A glutamate on a strand of the CRISPR-associated endoribonuclease Cas2 from Burkholderiales sat where two loops of a designed nanobody met, an acidic side chain on a surface otherwise rich in arginines. Every structure and outcome described here was computed, and none was measured in an experiment.

The Cas2 target: MPADTLSTATERLHLIAFDVADDRRRYRLTRLLQRYGERVQESVFEAWMSAAQRGALLSAARGILHSTQDRLVCYALTGDEARRIRTMGCGRPVTPNPDFHLV

The starting nanobody: QVQLVESGGGLVQAGGSLRLSCAASGSSLSSYVIGWYRQAPGKQRDFLAVIFRNGFPDYADSVKGRFTISRDNAKNTAYLQMNSLKVEDTAVYYCAARTPRDPDPKYWGQGTQVTVSS

Backbone model:
């Protein structure tokens, strides 16, 4: 019985920032990131992910990034930290969890 | 299910401008990431621009600086402002809607013809 594999994992908001100069690698990376989240700035995505989803994302990103020319950082936020995010400028909201919208 | 209808296409001289509209019905565009694509005869459909649910846009290099994507969720409509048009921009233009976690569009409009004359 696959009950353990059906357990709901806690999702947390992640900020993923990257610096990739090569156009081809950057395109591949942003296509990958769109499977998990949404772009919020030129080199920043927001993604609601479980720890398992984060691991899968980072493993896939390692296959795209150049080990010495590129950088990617991923910050996981607690629920309290996500609720306290402040924005300025054009007033774009923090990315809502699409699974709550669908539930 | 969302239904998309493009409008605003037509004939324009090189250097001119057009504004395309993508009107949605059946459900709210606010739940979707919206993109614009084009297809010239005999060629593959090309990505042009995308606008995320938060309003952040992204563009293909070929149109960056000339095209602007926007959305108005209150009117359930997305737009593509096209400036400095070139003959090579001649194509059928499509809007498309996708869910936030799938980069491949799920719903497509029927398209609107844009023809740029020299």
């Amino acid at each position: 019985m696959p009950a353990d594999t059906l357990s709901t994992a806690t999702e947390r908001l992640h900020l993923i920032a990257f610096d990739v100069a090569d156009d081809r690698r950057r395109y591949r990376l942003t296509r990958l990131l769109q499977r998990y989240g949404e772009r919020v700035q030129e080199s920043v995505f927001e993604a609601w992910m479980s720890a398992a989803q984060r691991g899968a994302l980072l493993s896939a990103a390692r296959g795209i990034l150049h080990s010495t020319q590129d950088r990617l950082v991923c910050y996981a936020l607690t629920g309290d930290e996500a609720r306290r995010i402040r924005t300025m400028g054009c007033g774009r909201p923090v990315t809502p969890n699409p699974d709550f919208h669908l539930v | 299910q969302v239904q998309l209808v493009e409008s605003g296409g037509g004939l324009v001289q090189a250097g001119g401008s057009l504004r395309l509209s993508c009107a949605a019905s059946g459900s709210s565009l606010s739940s979707y990431v919206i993109g614009w694509y084009r297809q010239a005869p005999g060629k593959q459909r090309d990505f042009l621009a995308v606008i995320f649910r938060n309003g952040f846009p992204d563009y293909a290099d070929s149109v960056k600086g000339r095209f602007t994507i926007s959305r108005d969720n209150a009117k359930n409509t997305a737009y593509l402002q096209m400036n400095s048009l070139k003959v090579e921009d001649t194509a059928v233009y499509y809007c498309a809607a996708r869910t936030p976690r799938d980069p491949d569009p799920k719903y497509w409009g029927q398209g609107t013809q844009v023809t740029v004359s020299s």

Numbering runs sequentially along each chain and follows no antibody scheme. That glutamate, the target's Glu38, was touched by Phe52 and Arg53 from the binder's CDR2 loop and by Pro100 from its CDR3 loop. Each trial made one or more swaps in the template, meaning the best nanobody design up to that point.

## Trial 1: Positions 54, 57 and 102

Asn54Val/Pro57Gln/Asp102Ser altered both loops. In CDR2, Asn54 had hydrogen-bonded to the backbone of the target's Arg39 and rested against Arg92. Pro57 had only grazed that same Arg92, as CDR3's Asp102 had the target's Gln34.

The modelled interface deteriorated sharply, leaving no reliable binding pose. Losing the asparagine's hydrogen bond may have contributed, but the three swaps could not be judged separately.

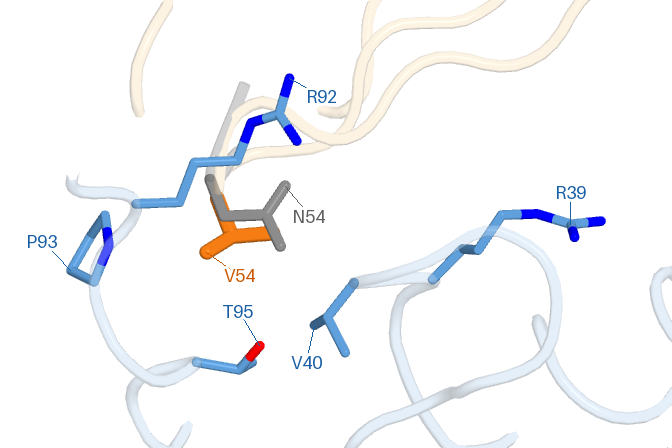
Asn54Val is overlaid on the earlier pose near target Arg39, Arg92 and Pro93, with the old side chain gray, the new one orange and target residues blue. Dashes in these pictures mark polar contacts in a single prediction; the text counts only contacts that most of the models share.

## Trial 2: Positions 52, 53 and 55

Phe52Pro/Arg53Met/Gly55Asn rewrote much of CDR2. Phe52 had lain against target Gln34, Glu38 and Arg39. Arg53 had formed a salt bridge with target Glu38 and hydrogen bonds to both Glu38 and Pro96, while the Gly55 backbone had bonded to target Arg92.

A large deterioration followed, and the nanobody could not be placed with confidence. Methionine cannot form a salt bridge and proline restricts the backbone, so either might have been responsible, though no swap was isolated.

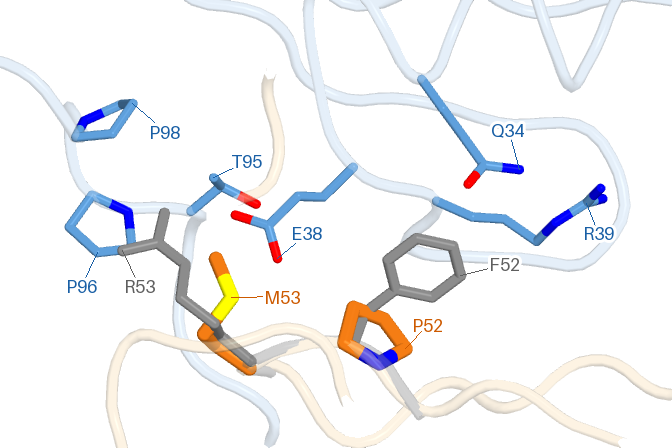
Arg53Met and Phe52Pro are overlaid on the earlier pose beside target Gln34, Glu38, Arg39 and Pro96.

## Trial 3: Positions 52, 56 and 99

Phe52Thr/Phe56Tyr/Thr99Ser changed two CDR2 rings and a CDR3 residue with no steady target contact. Phe52 had touched target Gln34, Glu38 and Arg39, and Phe56 had covered target Arg39, Val40, Gln41 and Arg92.

The modelled interface improved, and this variant became the template. Tyr56 kept the ring's contacts and added a hydrogen bond to the backbone of target Glu42, a plausible source of the gain. Thr52 retained only the Glu38 contact, and Ser99 still had none. Elsewhere, the binder's Val33 and Arg101 settled against target Glu38 and Tyr36, respectively.

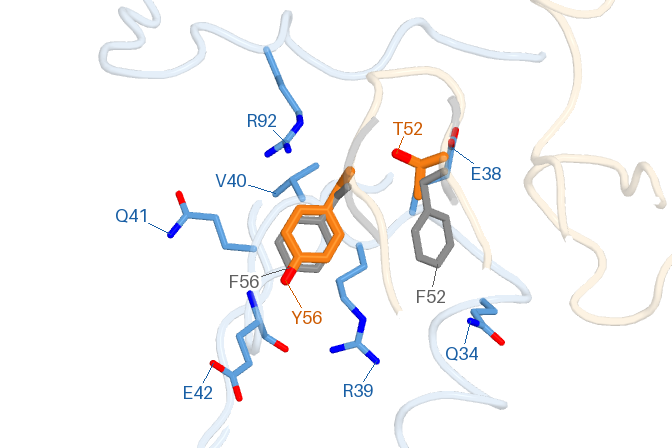
Phe56Tyr and Phe52Thr appear with target Gln34, Glu38 through Glu42, and Arg92.

## Trial 4: Position 58

Asp58Lys reversed a charge in CDR2. Asp58 had formed a salt bridge with target Arg39 in the starting design, but merely brushed it in the template.

The modelled interface deteriorated severely, and no dependable pose emerged. Lysine probably brought a positive charge too near the arginine. Even a residue with little direct contact can be sensitive to the charges around it.

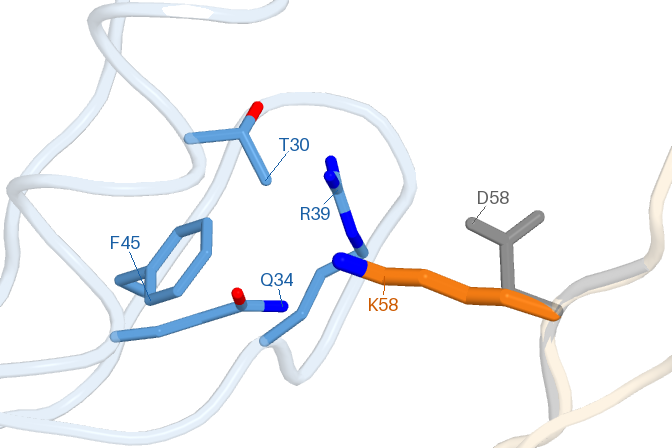
Asp58Lys is superimposed on the earlier pose near target Gln34, Arg39 and Phe45.

## Trial 5: Position 55

Gly55Ile added a branched side chain to CDR2, where the glycine backbone had hydrogen-bonded to target Arg92.

The result was a steep deterioration, with the binder's placement uncertain. Glycine allows backbone shapes that isoleucine, which branches right beside the main chain, adopts poorly, so the loop may have been strained.

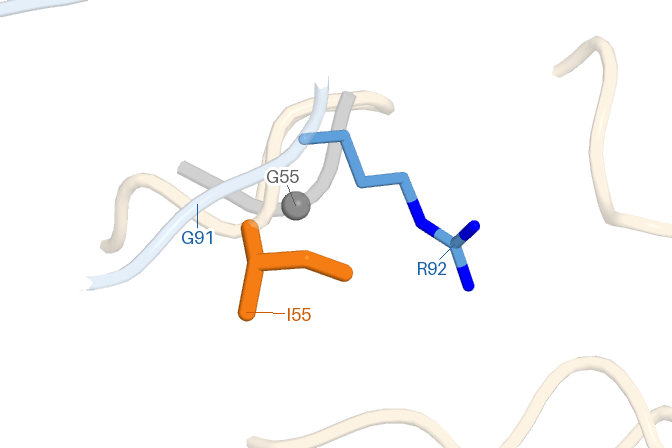
Gly55Ile is shown beside target Gly91 and Arg92.

## Trial 6: Position 54

Asn54Thr shortened a polar CDR2 side chain. In this template, Asn54 had leaned on target Pro93 and hydrogen-bonded to its backbone.

The swap improved the modelled interface and was carried forward. Thr54 still touched Pro93 but lacked the hydrogen bond, so the contacts did not explain the gain. Threonine may simply have suited the loop's shape better.

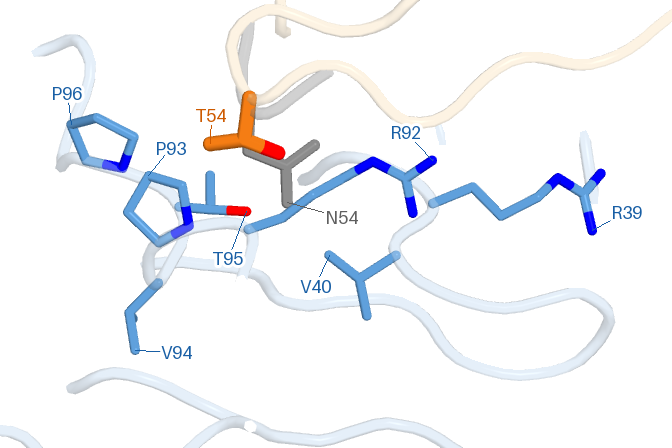
Asn54Thr is shown with target Arg39, Val40 and Arg92 through Pro96.

## Trial 7: Position 104

Asp104Tyr put a neutral aromatic residue in CDR3, where the aspartate had formed a salt bridge with Arg31 on a target helix.

The modelled interface deteriorated greatly, and no trustworthy pose remained. The likeliest cause was the loss of the charge pair, although the ring's bulk could also have interfered.

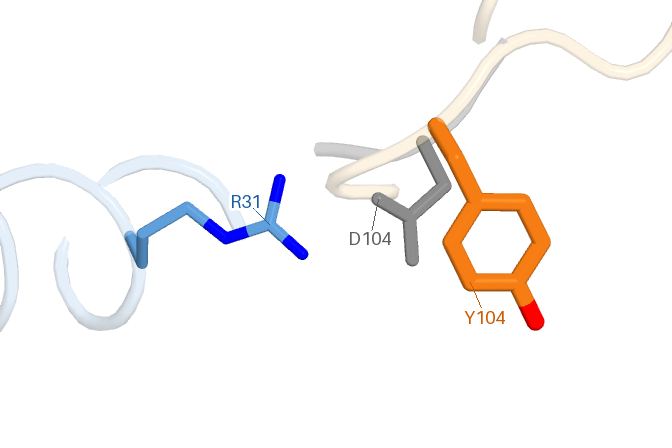
Asp104Tyr is laid over the earlier pose next to target Arg31.

## Trial 8: Position 55

Gly55Tyr placed a large ring on the CDR2 glycine whose backbone had bonded to target Arg92.

The modelled interface was essentially unchanged, and the template kept glycine. Tyr55 preserved the backbone bond, and the binder's Thr54 picked up a contact with target Thr95. Glycine was therefore not required, and isoleucine's trouble more likely came from its branching than from its size.

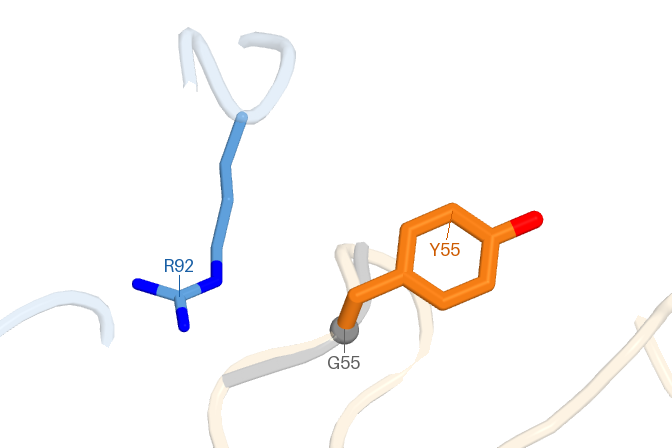
Gly55Tyr is drawn alongside target Arg92.

## Trial 9: Position 100

Pro100Gly removed a rigid CDR3 ring that had nestled against target Glu38 and Pro98.

This time the modelled interface deteriorated markedly, and the pose shifted. Gly100 only skimmed target Trp48 and Pro98. The binder's Arg53 lost its contact with target Pro98, and Arg101 lost both its packing against target Tyr36 and its bond to the Trp48 backbone. The proline seemed to have positioned other residues as well as filling space.

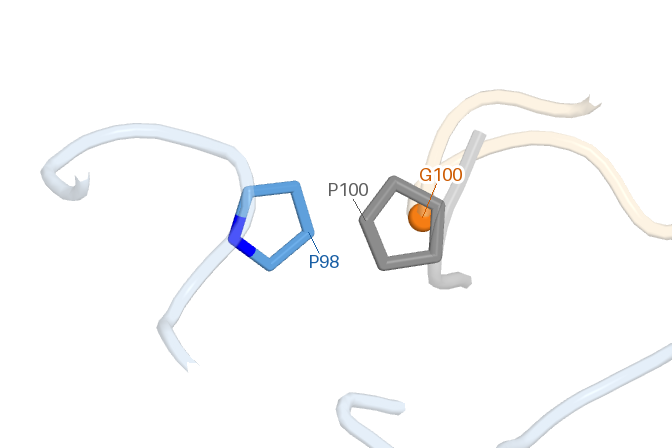
Pro100Gly appears near target Pro98, with the old binder laid over the new pose.

## Trial 10: Position 56

Tyr56Phe took away the CDR2 tyrosine's hydroxyl group. Tyr56 had bonded to the backbone of target Glu42 while lying across Arg39, Val40, Gln41 and Arg92.

The modelled interface deteriorated. Phenylalanine kept the packing but lost the hydrogen bond. By undoing just one swap from trial 3, this variant showed that the hydroxyl mattered to the prediction, most likely through that bond.

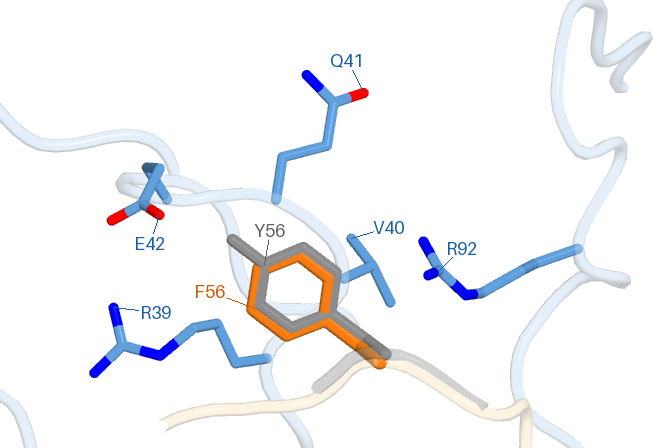
Tyr56Phe is shown against target Arg39 through Glu42 and Arg92.

## Trial 11: Position 52

Thr52Gln lengthened a CDR2 side chain that by now had only glancing contact with target Glu38 and Arg39.

The modelled interface improved, so Gln52 entered the template. It touched the same residues just as lightly, while the binder's Thr54 gained a contact with target Thr95. That contact had also appeared in trial 8 without benefit, which left the reason for the gain unclear.

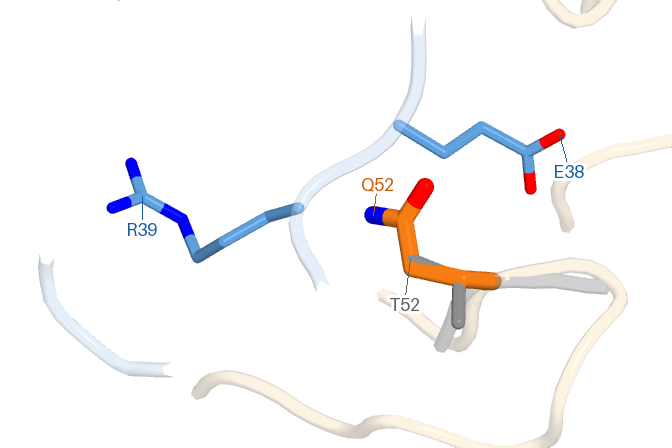
Thr52Gln is pictured with target Glu38 and Arg39.

## Trial 12: Position 56

Tyr56Asp substituted a short acid for the CDR2 ring that had spanned target Arg39 through Glu42 and Arg92.

The modelled interface deteriorated drastically, with no convincing pose. Two nearby target arginines might seem to invite an acid, but aspartate presumably could neither replace the ring's broad packing nor reach the Glu42 backbone.

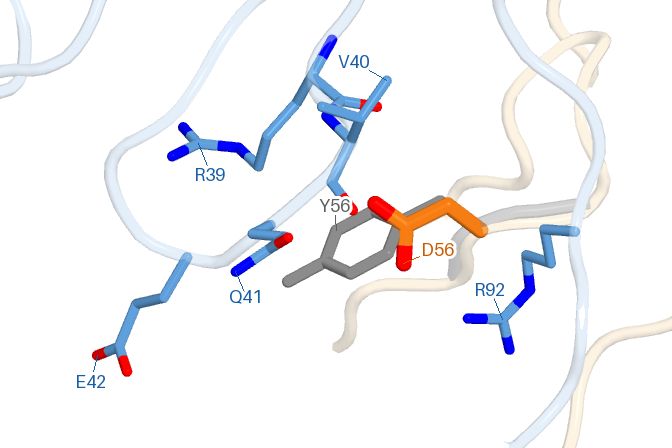
Tyr56Asp is overlaid on the earlier pose among target Arg39 through Glu42 and Arg92.

## Trial 13: Position 100

Pro100Ile offered a larger hydrophobic residue in place of the CDR3 proline that had touched target Glu38 and Pro98.

A severe deterioration left the binder without a reliable placement. Since both glycine and isoleucine fared badly, this position probably depended on proline's compact ring and constrained backbone.

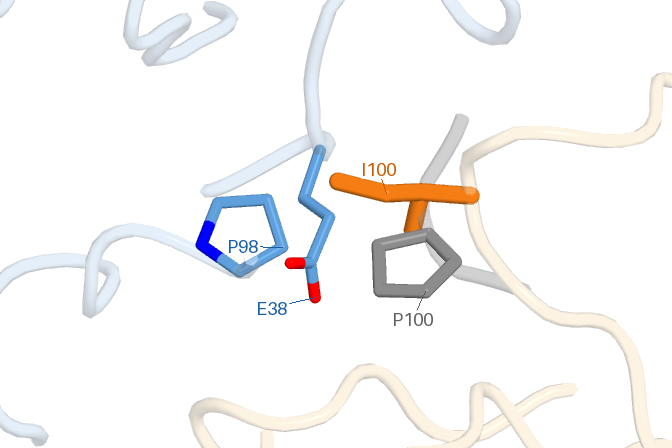
Pro100Ile is superimposed on the earlier pose by target Glu38 and Pro98.

## Trial 14: Positions 31, 52 and 54

Ser31Thr/Gln52Tyr/Thr54Asn combined one CDR1 swap with two in CDR2. Ser31 had no lasting target contact, Gln52 had grazed target Glu38 and Arg39, and Thr54 had rested on target Pro93 and Thr95.

The modelled interface deteriorated substantially. Yet Tyr52 pressed against Glu38 and Arg39 and hydrogen-bonded to target Gln34, and the binder's Asp58 regained its salt bridge with Arg39. Asn54 touched only Pro93, and Thr31 remained unengaged. Undoing trial 6 may have cost something, but the contacts did not account for so large a decline.

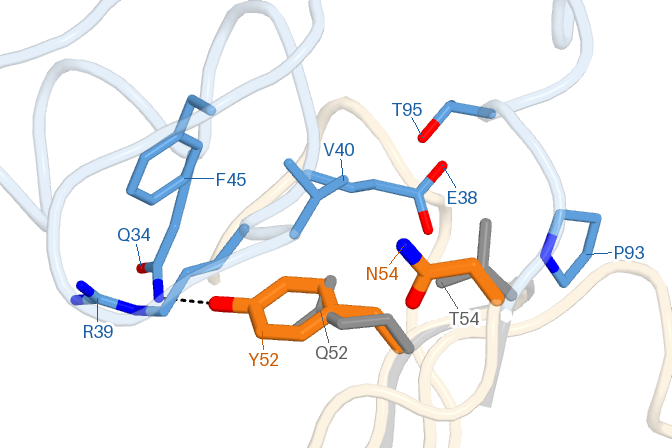
Thr54Asn and Gln52Tyr appear with target Gln34, Glu38, Arg39, Pro93 and Thr95.

## Trial 15: Position 54

Thr54Pro introduced a ring into the CDR2 backbone, where threonine had met target Pro93 and Thr95.

The modelled interface deteriorated heavily, and the pose became uncertain. Proline lacks a backbone amide hydrogen and limits rotation, so it may have distorted the turn carrying the binder's Arg53, Gly55 and Tyr56.

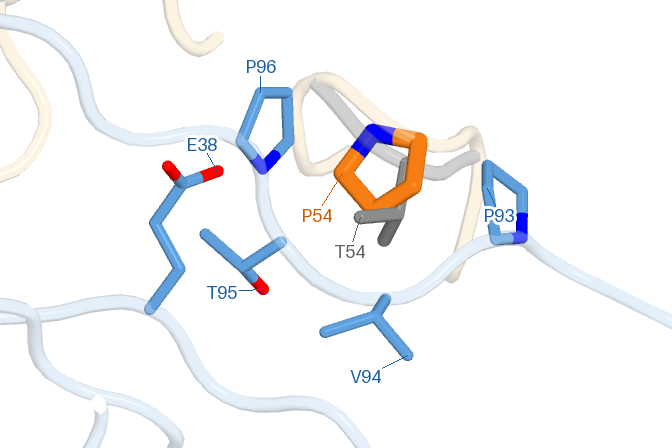
Thr54Pro is laid over the earlier pose near target Glu38 and Pro93 through Pro96.

## Trial 16: Position 29

Leu29Ile exchanged one hydrophobic isomer for another in CDR1, where leucine had made no consistent contact with the target.

The modelled interface held about level, and the template retained leucine. Ile29 did not engage the target either, as might be expected of a mild swap outside the contact surface.

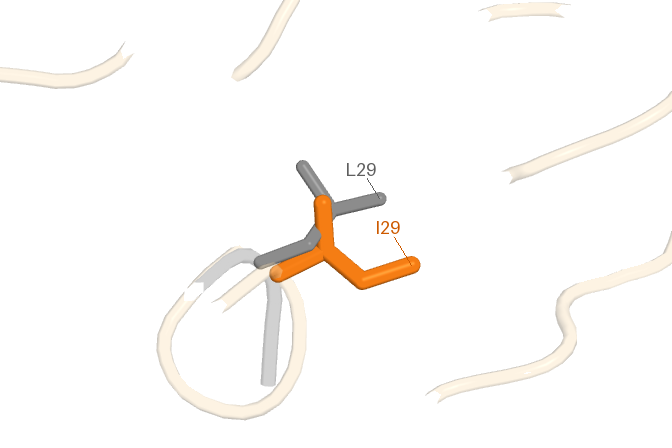
Leu29Ile is shown with no target residue near enough to draw.

## Trial 17: Position 56

Tyr56Arg placed a positive charge where the CDR2 tyrosine had covered target Arg39, Val40, Gln41 and Arg92 and bonded to the Glu42 backbone.

The deterioration was large, and no credible pose was found. The new arginine probably faced repulsion from Arg39 and Arg92. Because aspartate had also fared badly, while phenylalanine cost less, loss of the aromatic ring looked like the shared problem.

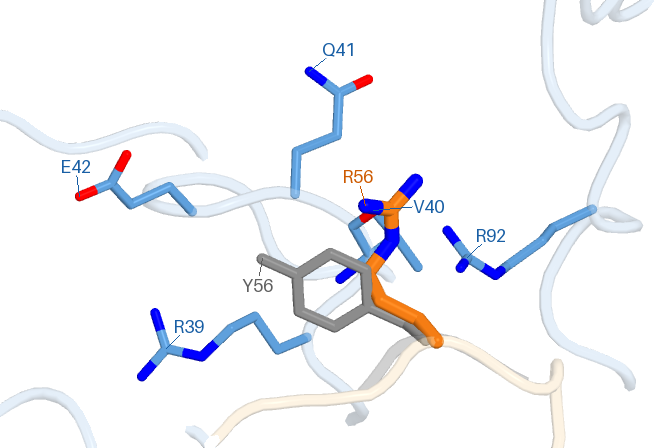
Tyr56Arg is overlaid on the earlier pose with target Arg39 through Glu42 and Arg92.

## Trial 18: Position 103

Pro103Val changed a CDR3 proline that had sat against Arg31, Gln34 and Arg35 on the target helix, with its backbone hydrogen-bonded to Arg31.

The modelled interface deteriorated sharply. Val103 kept only the Arg35 contact. Valine is similar in size, which suggested that proline's shape had been holding the loop against the helix.

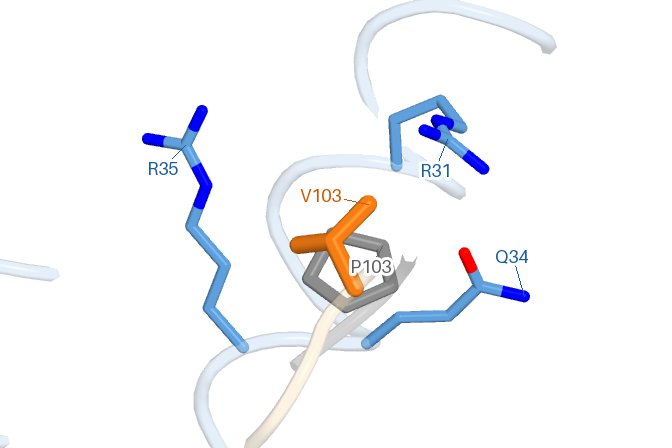
Pro103Val is shown beside target Arg31, Gln34 and Arg35.

## Trial 19: Position 101

Arg101Asp reversed a charge in CDR3. Arg101 had formed salt bridges with target Glu11 and Asp99, lain along Arg35, Tyr36 and Pro98, and hydrogen-bonded to the Trp48 backbone.

The modelled interface deteriorated greatly, and the nanobody had no dependable placement. Aspartate was probably too short to maintain the packing, and it would have met two acids with a like charge.

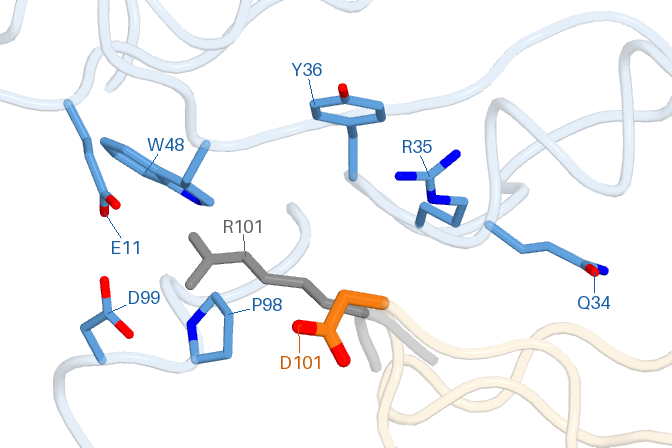
Arg101Asp is superimposed on the earlier pose among target Glu11, Tyr36, Trp48, Pro98 and Asp99.

## The final design and what the target favored

The best design was the template from trial 11, carrying Phe52Gln/Asn54Thr/Phe56Tyr/Thr99Ser relative to the start. Its modelled interface was greatly improved and was predicted with confidence.

The final nanobody: QVQLVESGGGLVQAGGSLRLSCAASGSSLSSYVIGWYRQAPGKQRDFLAVIQRTGYPDYADSVKGRFTISRDNAKNTAYLQMNSLKVEDTAVYYCAARSPRDPDPKYWGQGTQVTVSS

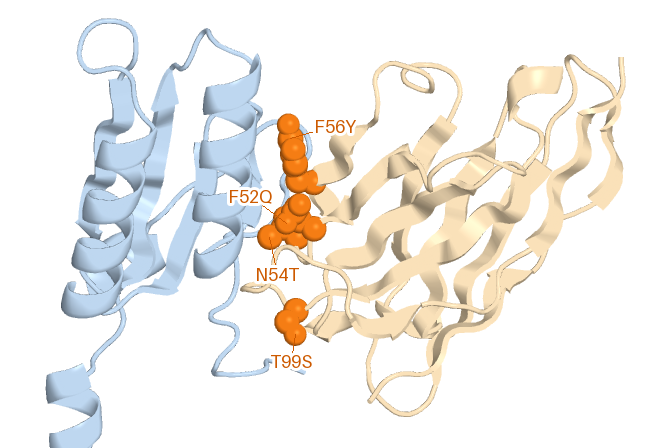
The whole final complex shows the target in pale blue and the binder in pale orange, with side chains that differ from the start as orange spheres.

In CDR2, the predictions favored an aromatic ring at position 56 across the target's Arg39 to Gln41 strand, preferably tyrosine for its bond to the Glu42 backbone. The binder's Arg53 paired with target Glu38, although it was never swapped alone. Threonine was preferred at 54 and glutamine at 52, for reasons the contacts left open. Position 55 reached target Arg92 through its backbone and accepted glycine or tyrosine.

In CDR3, they favored prolines at 100 and 103 and charges that complemented the target's: a long, positive Arg101 for target Glu11 and Asp99, and an acidic Asp104 for target Arg31.

The predictions argued against replacing either proline or either of those charged residues. They also disfavored lysine at 58, a charged residue at 56, isoleucine at 55 and proline at 54. Overall, they favored a binder that kept its loop shapes and its salt bridges at 53, 101 and 104, with neutral polar side chains refining the fit of CDR2.